# Redesigning a minibinder against ribosomal protein uS7

The target is small ribosomal subunit protein uS7 from Nitratidesulfovibrio vulgaris.

Target sequence: MPRKGPVPRREILPDPLYNSRLVARFINRLMYDGKKGAAEKIFYSALDTLAQKTGEEPLKAFEKAIENVKPHLEVKARRVGGATYQVPMEVRPDRQVSLSLRWLIAYSRSRGEKGMVSKLSAELLDAFNNRGGAVKKKEDTHRMAEANKAFAHYRW

Starting binder: SDEERKKLIEALEFQLKFYKEGQEDFRNFLKVLIDLLKKGKHEDAKKYFKDYAKREGKSFEEYMKILAEAGKQ

Computed backbone of the complex, before any changes:
């Protein structure tokens, strides 16, 4: 459906504890079957563990984990002259955030720890320390984009 | 230089991971190129690249230009 006017967007409400829209976005993506209360409990418990283990303020530690996961480049399929190739593209800032949240949640869920609080806190701690599945995904994405540069600049 | 060649091989191997079923022609191009480079057959690799580029024409030329511009950071 087309939108009226100059891009009016529905603002999500900030989370009730930290008054942060970023936290609210994470909780919404973490949410299962519309159960926001359960997602909030999981997230806040995981964030408390992150703060305890890092010695940092909870929101600051979370934001550092996010920054370590944000990609600046990605590779996307694109049709070029009738053929489809994989091309590197810069990632817009809003998408950088979206990808970081997606990867943190996905790689938390694939972890072996018992319970989602443990899975999420472990992944966030790893990301804070520039490690873990989400950071590895970001690093692999950047390496793939950089690989295209080497191919293009080689003296054929 | 050997260092440039090793970096190129690594880059091509990473690229190969993106091209799967339905893209066999480009996948095979990458595989042959990697093999020739690993064997130290520099001139054969350059000839093979040029032959492929000539056969594919403007679409491949445009692709290579896009890659070169993406290196702007």
């Amino acid at each position: 459906m087309p939108r009226k006017g100059p891009v009016p967007r529905r603002e999500i409400l900030p989370d009730p504890l930290y008054n942060s829209r970023l936290v609210a976005r994470f909780i919404n993506r973490l949410m299962y079957d519309g159960k926001k209360g359960a997602a909030e409990k999981i997230f806040y418990s995981a964030l408390d563990t992150l703060a305890q283990k890092t010695g940092e303020e909870p929101l600051k530690a979370f934001e550092k984990a996010i920054e370590n996961v944000k990609p600046h480049l990605e590779v996307k399929a694109r049709r070029v002259g009738g053929a489809t190739y994989q091309v590197p593209m810069e990632v817009r800032p809003d998408r950088q955030v979206s990808l970081s949240l997606r990867w943190l949640i996905a790689y938390s869920r694939s972890r072996g720890e018992k319970g989602m609080v443990s899975k999420l806190s472990a992944e966030l701690l790893d990301a804070f320390n520039n490690r873990g599945g989400a950071v590895k995904k970001k690093e692999d994405t950047h390496r793939m984009a950089e690989a295209n540069k080497a191919f293009a600049h080689y003296r054929w | 230089s050997d260092e440039e060649r090793k970096k190129l091989i690594e880059a091509l191997e990473f690229q190969l991971k993106f091209y799967k079923e339905g893209q066999e022609d480009f996948r095979n191009f990458l595989k042959v190129l990697i093999d020739l480079l690993k064997k130290g057959k520099h001139e054969d690799a350059k000839k093979y690249f040029k032959d492929y580029a000539k056969r594919e024409g403007k679409s491949f030329e445009e692709y290579m230009k896009i890659l070169a511009e993406a290196g702007k950071q």

All structures here are computed, and every change in binding is a model's prediction rather than a measurement.

## Round 1: F14I and F18M

If F14I and F18M are made together, the binder is predicted to bind better. Both lie in helix 1 of the binder. (Residues numbered up to 73 are the binder's, and higher numbers are the target's.) F14 touches only R143, while isoleucine adds M144 and A147. M18 keeps the old contacts with Q86 and M144 and also reaches V75.

Nonpolar chains may fit this surface more closely than rigid rings, though neither swap can be credited alone. This design becomes the reference, the best so far, on which later swaps are made.

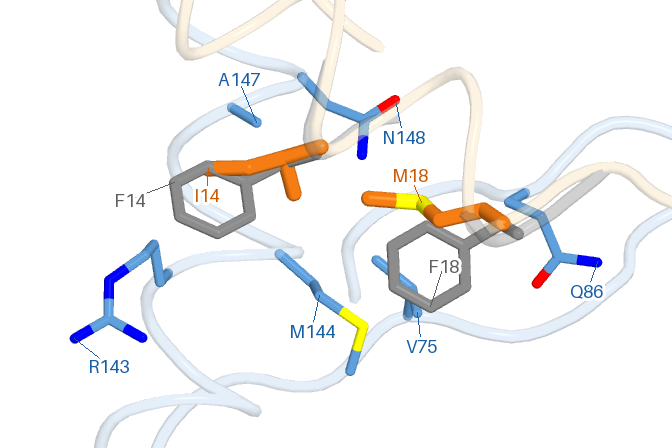
F14I and F18M near target V75, Q86, R143, M144 and A147, with old side chains gray, new ones orange and target residues blue. Throughout, dashed lines are the polar contacts of just the one model drawn; the text counts only contacts that most of the models share.

## Round 2: I14V

Engineered into the reference, I14V is expected to preserve binding. Valine, one carbon shorter, loses R143 but still rests on M144 and A147, which suggests that the R143 contact is dispensable. The reference keeps I14.

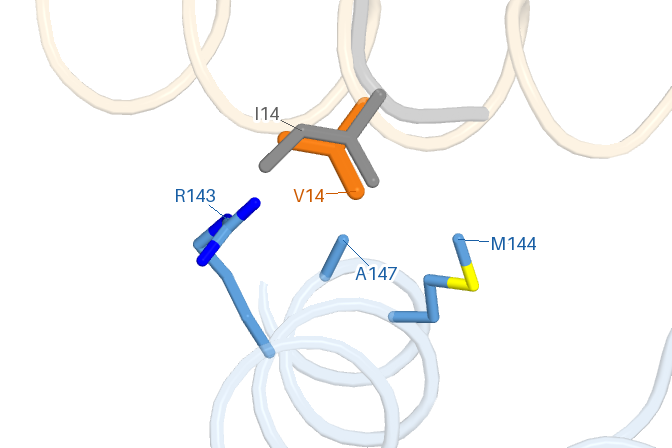
I14V beside target R143, M144 and A147.

## Round 3: F49Y and E62A

Owing to F49Y and E62A, the modelled complex weakens. In helix 3, tyrosine meets F151 and W156 just as phenylalanine does, but brings a hydroxyl to an aromatic patch. In helix 4, alanine all but loses the contact that E62 makes with V80. Either change could be responsible, and neither is kept.

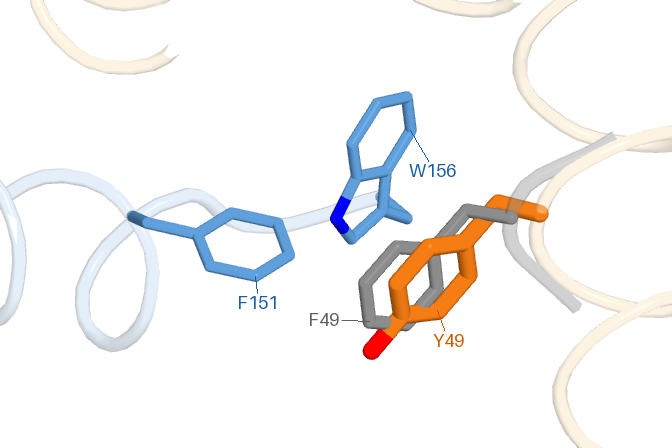
F49Y beside target F151 and W156.

## Round 4: F49W

The model suggests that F49W leaves affinity lower than before. Tryptophan still lies against F151 and W156, and binder S59 and Y63 even gain hydrogen bonds to the target backbone. The contacts do not explain the loss, although the larger ring may fit less comfortably. F49 stays.

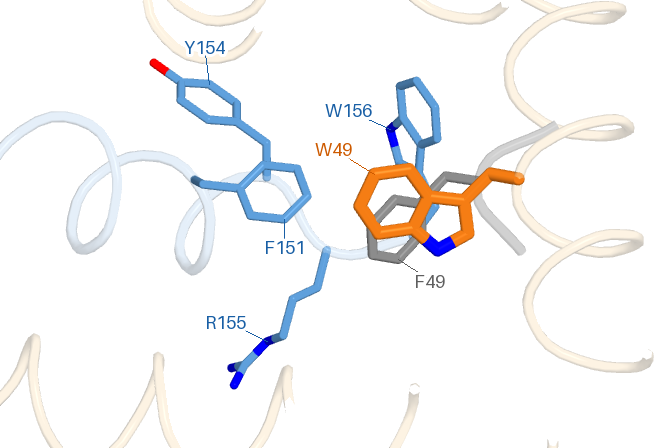
F49W with target F151, Y154, R155 and W156.

## Round 5: F26V and L67F

With F26V and L67F, the binder is predicted to bind far worse. In helix 2, valine retains the contact with Y85. In helix 4, L67 sits among P88, N148, F151 and A152, whereas phenylalanine keeps only F151 and picks up Y85. Nearby, S59 and E62 lose their contacts with G81 and V80.

A ring at 67 may unsettle helix 4, but the smaller side chain at 26 could also contribute. Both swaps are dropped.

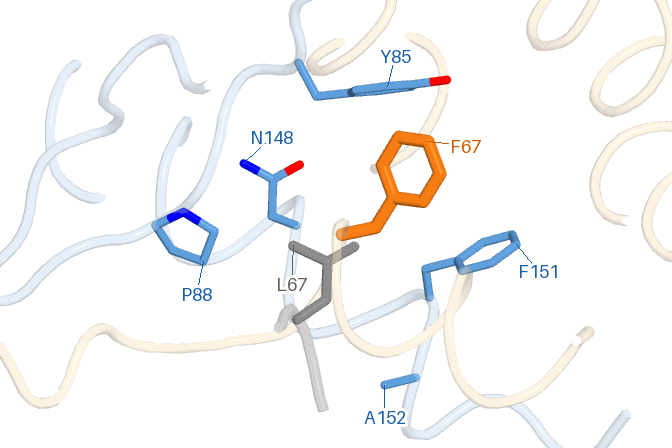
L67F among target Y85, P88, N148, F151 and A152.

## Round 6: L8W and I66W

Introduced together, L8W and I66W loosen predicted binding. In helix 1, L8 touches Y154 and W156, while tryptophan gives up W156 and meets A150, H153 and Y154. In helix 4, W66 keeps R78 and V87 but loses V80. Each bulky ring thus forfeits a hydrophobic partner, and either loss might matter. The reference is unchanged.

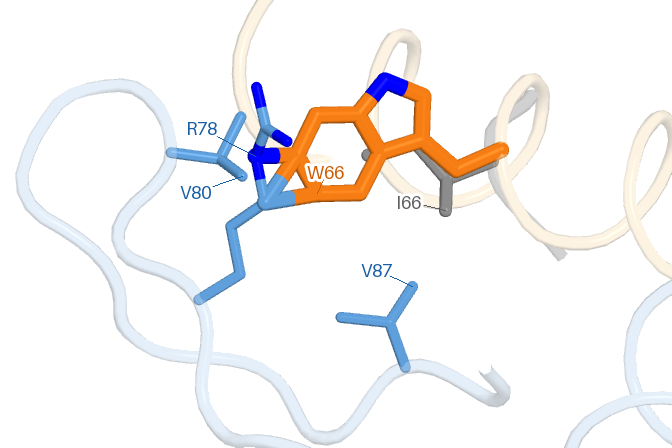
I66W beside target R78, V80 and V87.

## Round 7: Y63I

After Y63I, the modelled complex holds about as well as before. Y63, in helix 4, touches Y85, V87 and F151 and hydrogen-bonds to N148. Isoleucine retains only Y85, so the ring and its hydroxyl appear to add little. With no gain, Y63 remains.

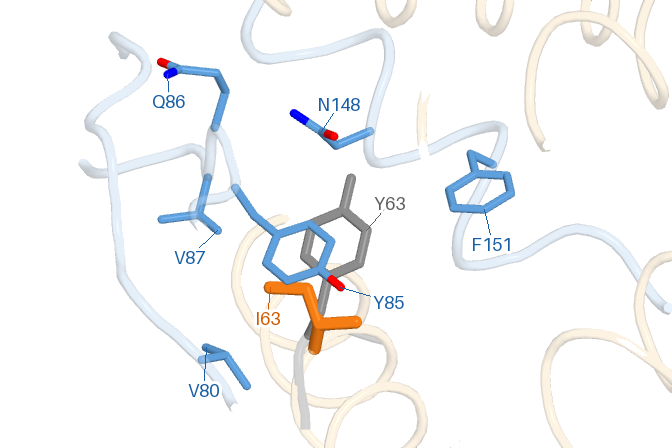
Y63I near target Y85, V87, N148 and F151.

## Round 8: Q15M

The model suggests that Q15M raises affinity. Q15, in helix 1, hydrogen-bonds to N148 and touches F151. Methionine gives up that bond but lies against A147, N148 and F151. Binder Y63 also loses its hydrogen bond to N148.

A polar group must shed water to form a bond at an interface, so its net benefit can be small. Here nonpolar packing seems to be worth more. Q15M joins the reference.

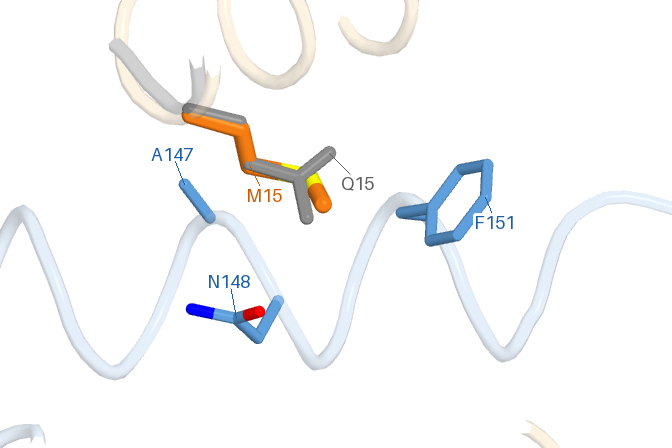
Q15M against target A147, N148 and F151.

## Round 9: L8E and A70L

If L8E and A70L are made, the binder is expected to bind worse. Glutamate keeps the contacts with Y154 and W156 but places a charge beside their rings. In helix 4, leucine touches only P88, as alanine does, while neighboring I66 loses R78 and V87. Either a poorly solvated charge or crowding near P88 could account for the result. Both swaps are discarded.

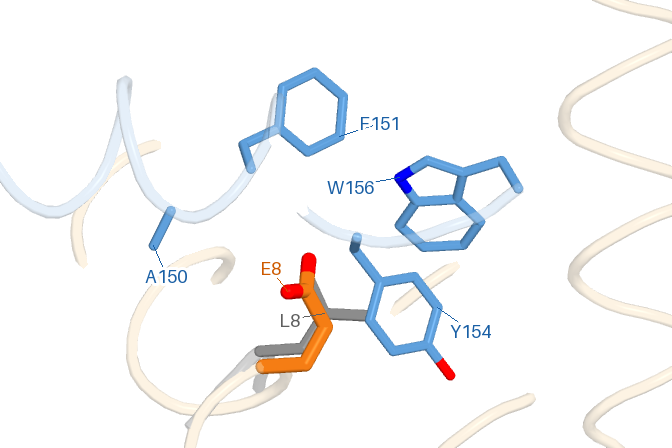
L8E near target A150, F151, Y154 and W156.

## Round 10: L67Y

Built into the reference, L67Y loosens predicted binding. Leucine touches P88, F151 and A152. Tyrosine loses F151 but adds Q86, V87 and N148, with hydrogen bonds to N148 and the Q86 backbone. Meanwhile, binder A70 loses contact with P88.

A longer list of contacts need not mean a better fit. As in round 5, a rigid ring may be awkward in this space. L67 stays.

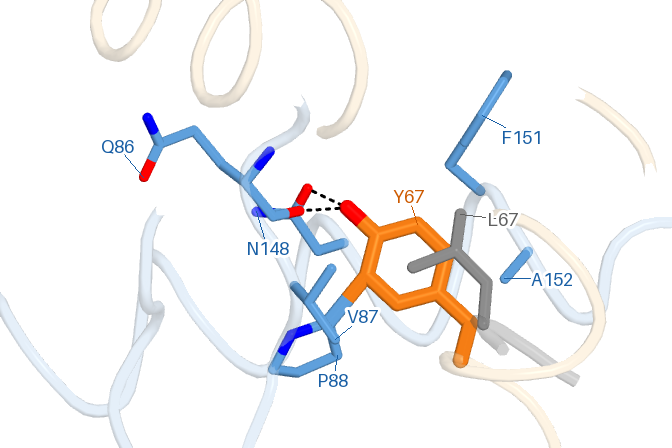
L67Y among target Q86, V87, P88, N148, F151 and A152.

## Round 11: Y63L

With Y63L, the computed complex stays about as stable as before. In the present reference, Y63 touches Y85 and F151, and leucine keeps only Y85. The result echoes Y63I and again suggests that no ring is needed here. The reference does not change.

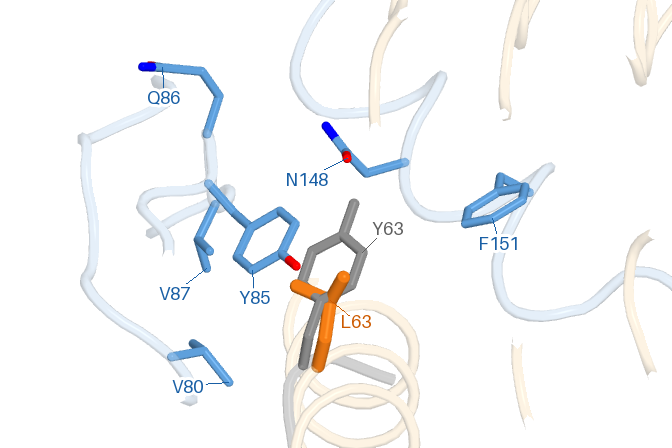
Y63L near target Y85, V87 and F151.

## Round 12: Y63F

The model suggests that Y63F leaves affinity roughly where it was. Without the hydroxyl, the ring keeps Y85 and trades F151 for V87. Tyrosine, isoleucine, leucine and phenylalanine all reach Y85, which may be all this position needs to do. Y63 is retained.

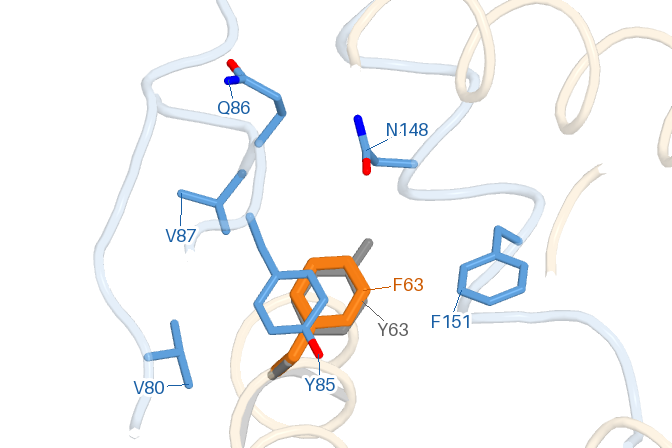
Y63F near target Y85, V87 and F151.

## Round 13: M15F and M18Y

If M15F and M18Y are made, predicted binding becomes far worse. F15 keeps all three of methionine's partners and adds M144. Y18, however, loses V75 and Q86 and holds only M144.

The two positions are about a helical turn apart, so their rings may compete for room around M144. The pairing hides how much each contributes. Both methionines stay.

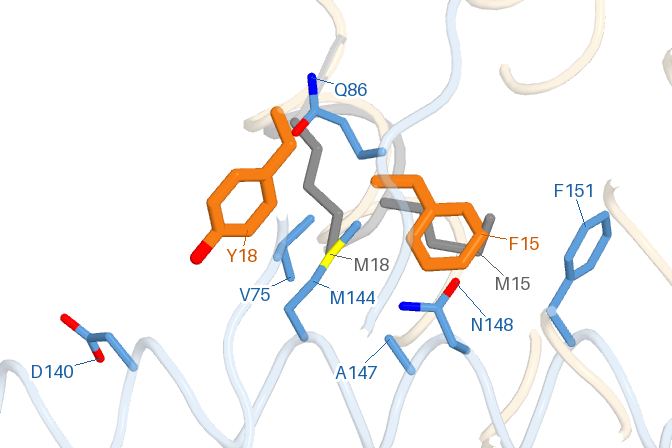
M15F and M18Y near target V75, Q86, M144, A147, N148 and F151.

## Round 14: L67M

Engineered into the reference, L67M is predicted to tighten binding. Methionine keeps P88 and A152 and exchanges F151 for N148. Tyrosine also reaches N148 yet fares worse, so that contact alone is an unlikely explanation. More plausibly, a slender, unbranched chain settles into this space better than leucine or a ring. L67M is carried forward.

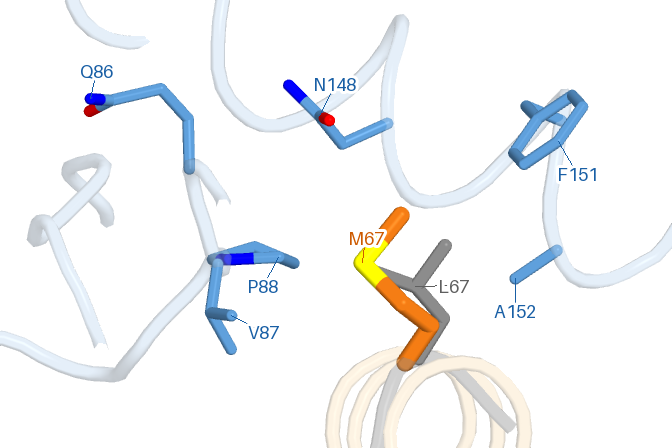
L67M among target P88, N148, F151 and A152.

## Round 15: L8Y and M15V

Owing to L8Y and M15V, the modelled complex weakens greatly. Tyrosine keeps Y154 but exchanges W156 for F151. Valine retains A147 and N148 but no longer reaches F151, and its branching near the backbone makes it a poorer helix former than methionine. Both changes could plausibly hurt, and neither is adopted.

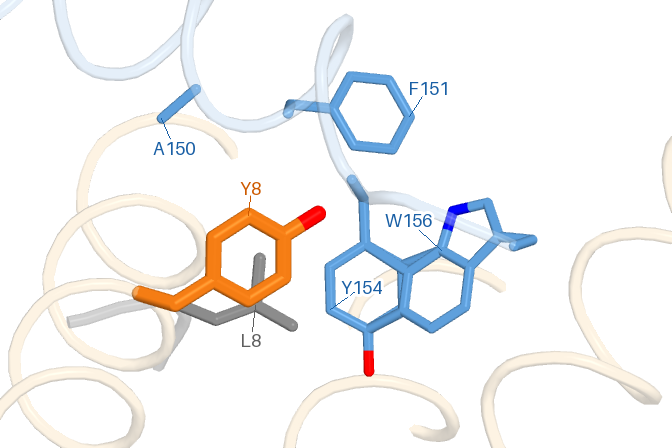
L8Y near target A150, F151, Y154 and W156.

## Round 16: F49W

The model suggests that F49W, now alongside M15 and M67, again lowers affinity. This time tryptophan loses F151 and keeps only W156. Binder L37, A45 and K46 gain contacts with W156, but K46 loses Y154, I66 loses R78 and Q73 loses E90. Since the swap also fares worse in round 4, where F151 is retained, the size or shape of the ring is the likelier common cause. F49 stays.

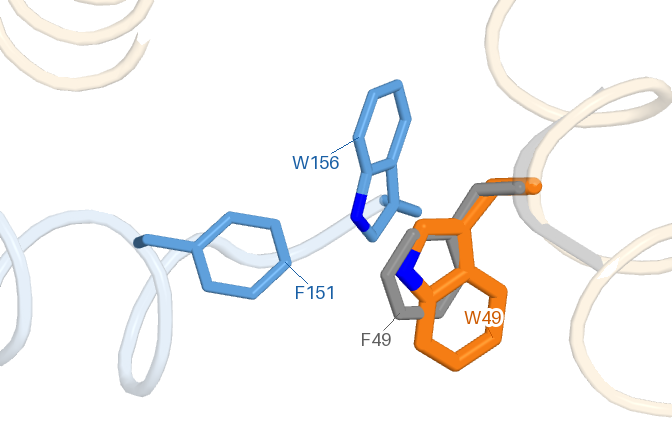
F49W beside target F151 and W156.

## The final design

The best design is the one from round 14, carrying F14I, Q15M, F18M and L67M. It is predicted to bind far better than the starting binder, and its interface is modelled with confidence.

Final binder: SDEERKKLIEALEIMLKMYKEGQEDFRNFLKVLIDLLKKGKHEDAKKYFKDYAKREGKSFEEYMKIMAEAGKQ

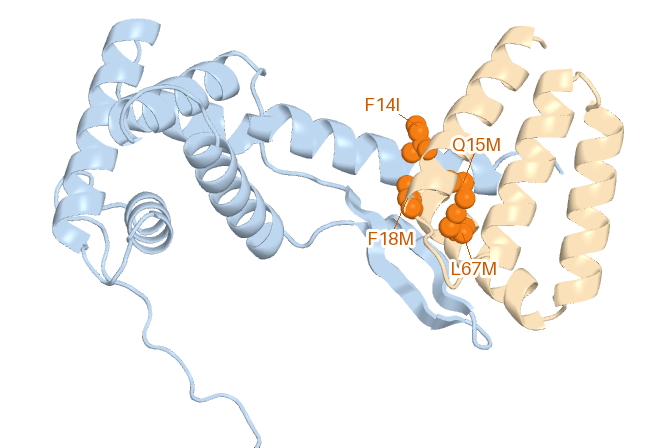
The final complex, with the target pale blue, the binder pale orange and side chains that differ from the start shown as orange spheres.

## What the target wants from a binder

The predictions favor flexible, nonpolar side chains along the target helix that runs through M144, A147, N148 and A152. Methionine at binder positions 15 and 67 has the clearest support, since each improves predicted binding as a single swap. They also favor isoleucine or valine at 14 together with methionine at 18, which reaches across to V75 and Q86.

At the target's aromatic end, formed by F151, Y154 and W156, the predictions favor keeping F49 and L8. Tryptophan at 49 fares worse twice. Every replacement of L8 also fares worse, though always in the company of another swap.

Along the target stretch from T84 to P88, binder Y19 and Q23 form hydrogen bonds to the backbone, but their importance is untested. Position 63, against Y85, accepts any of the four largely hydrophobic side chains examined.

The main thing to avoid is an aromatic ring in place of an aliphatic side chain. Tyrosine at 67 is unfavorable by itself, and rings introduced at 8, 15, 18 and 66 appear only in pairs that lower predicted affinity. Extra hydrogen bonds do not guarantee a gain here, and the predictions favor a close nonpolar fit.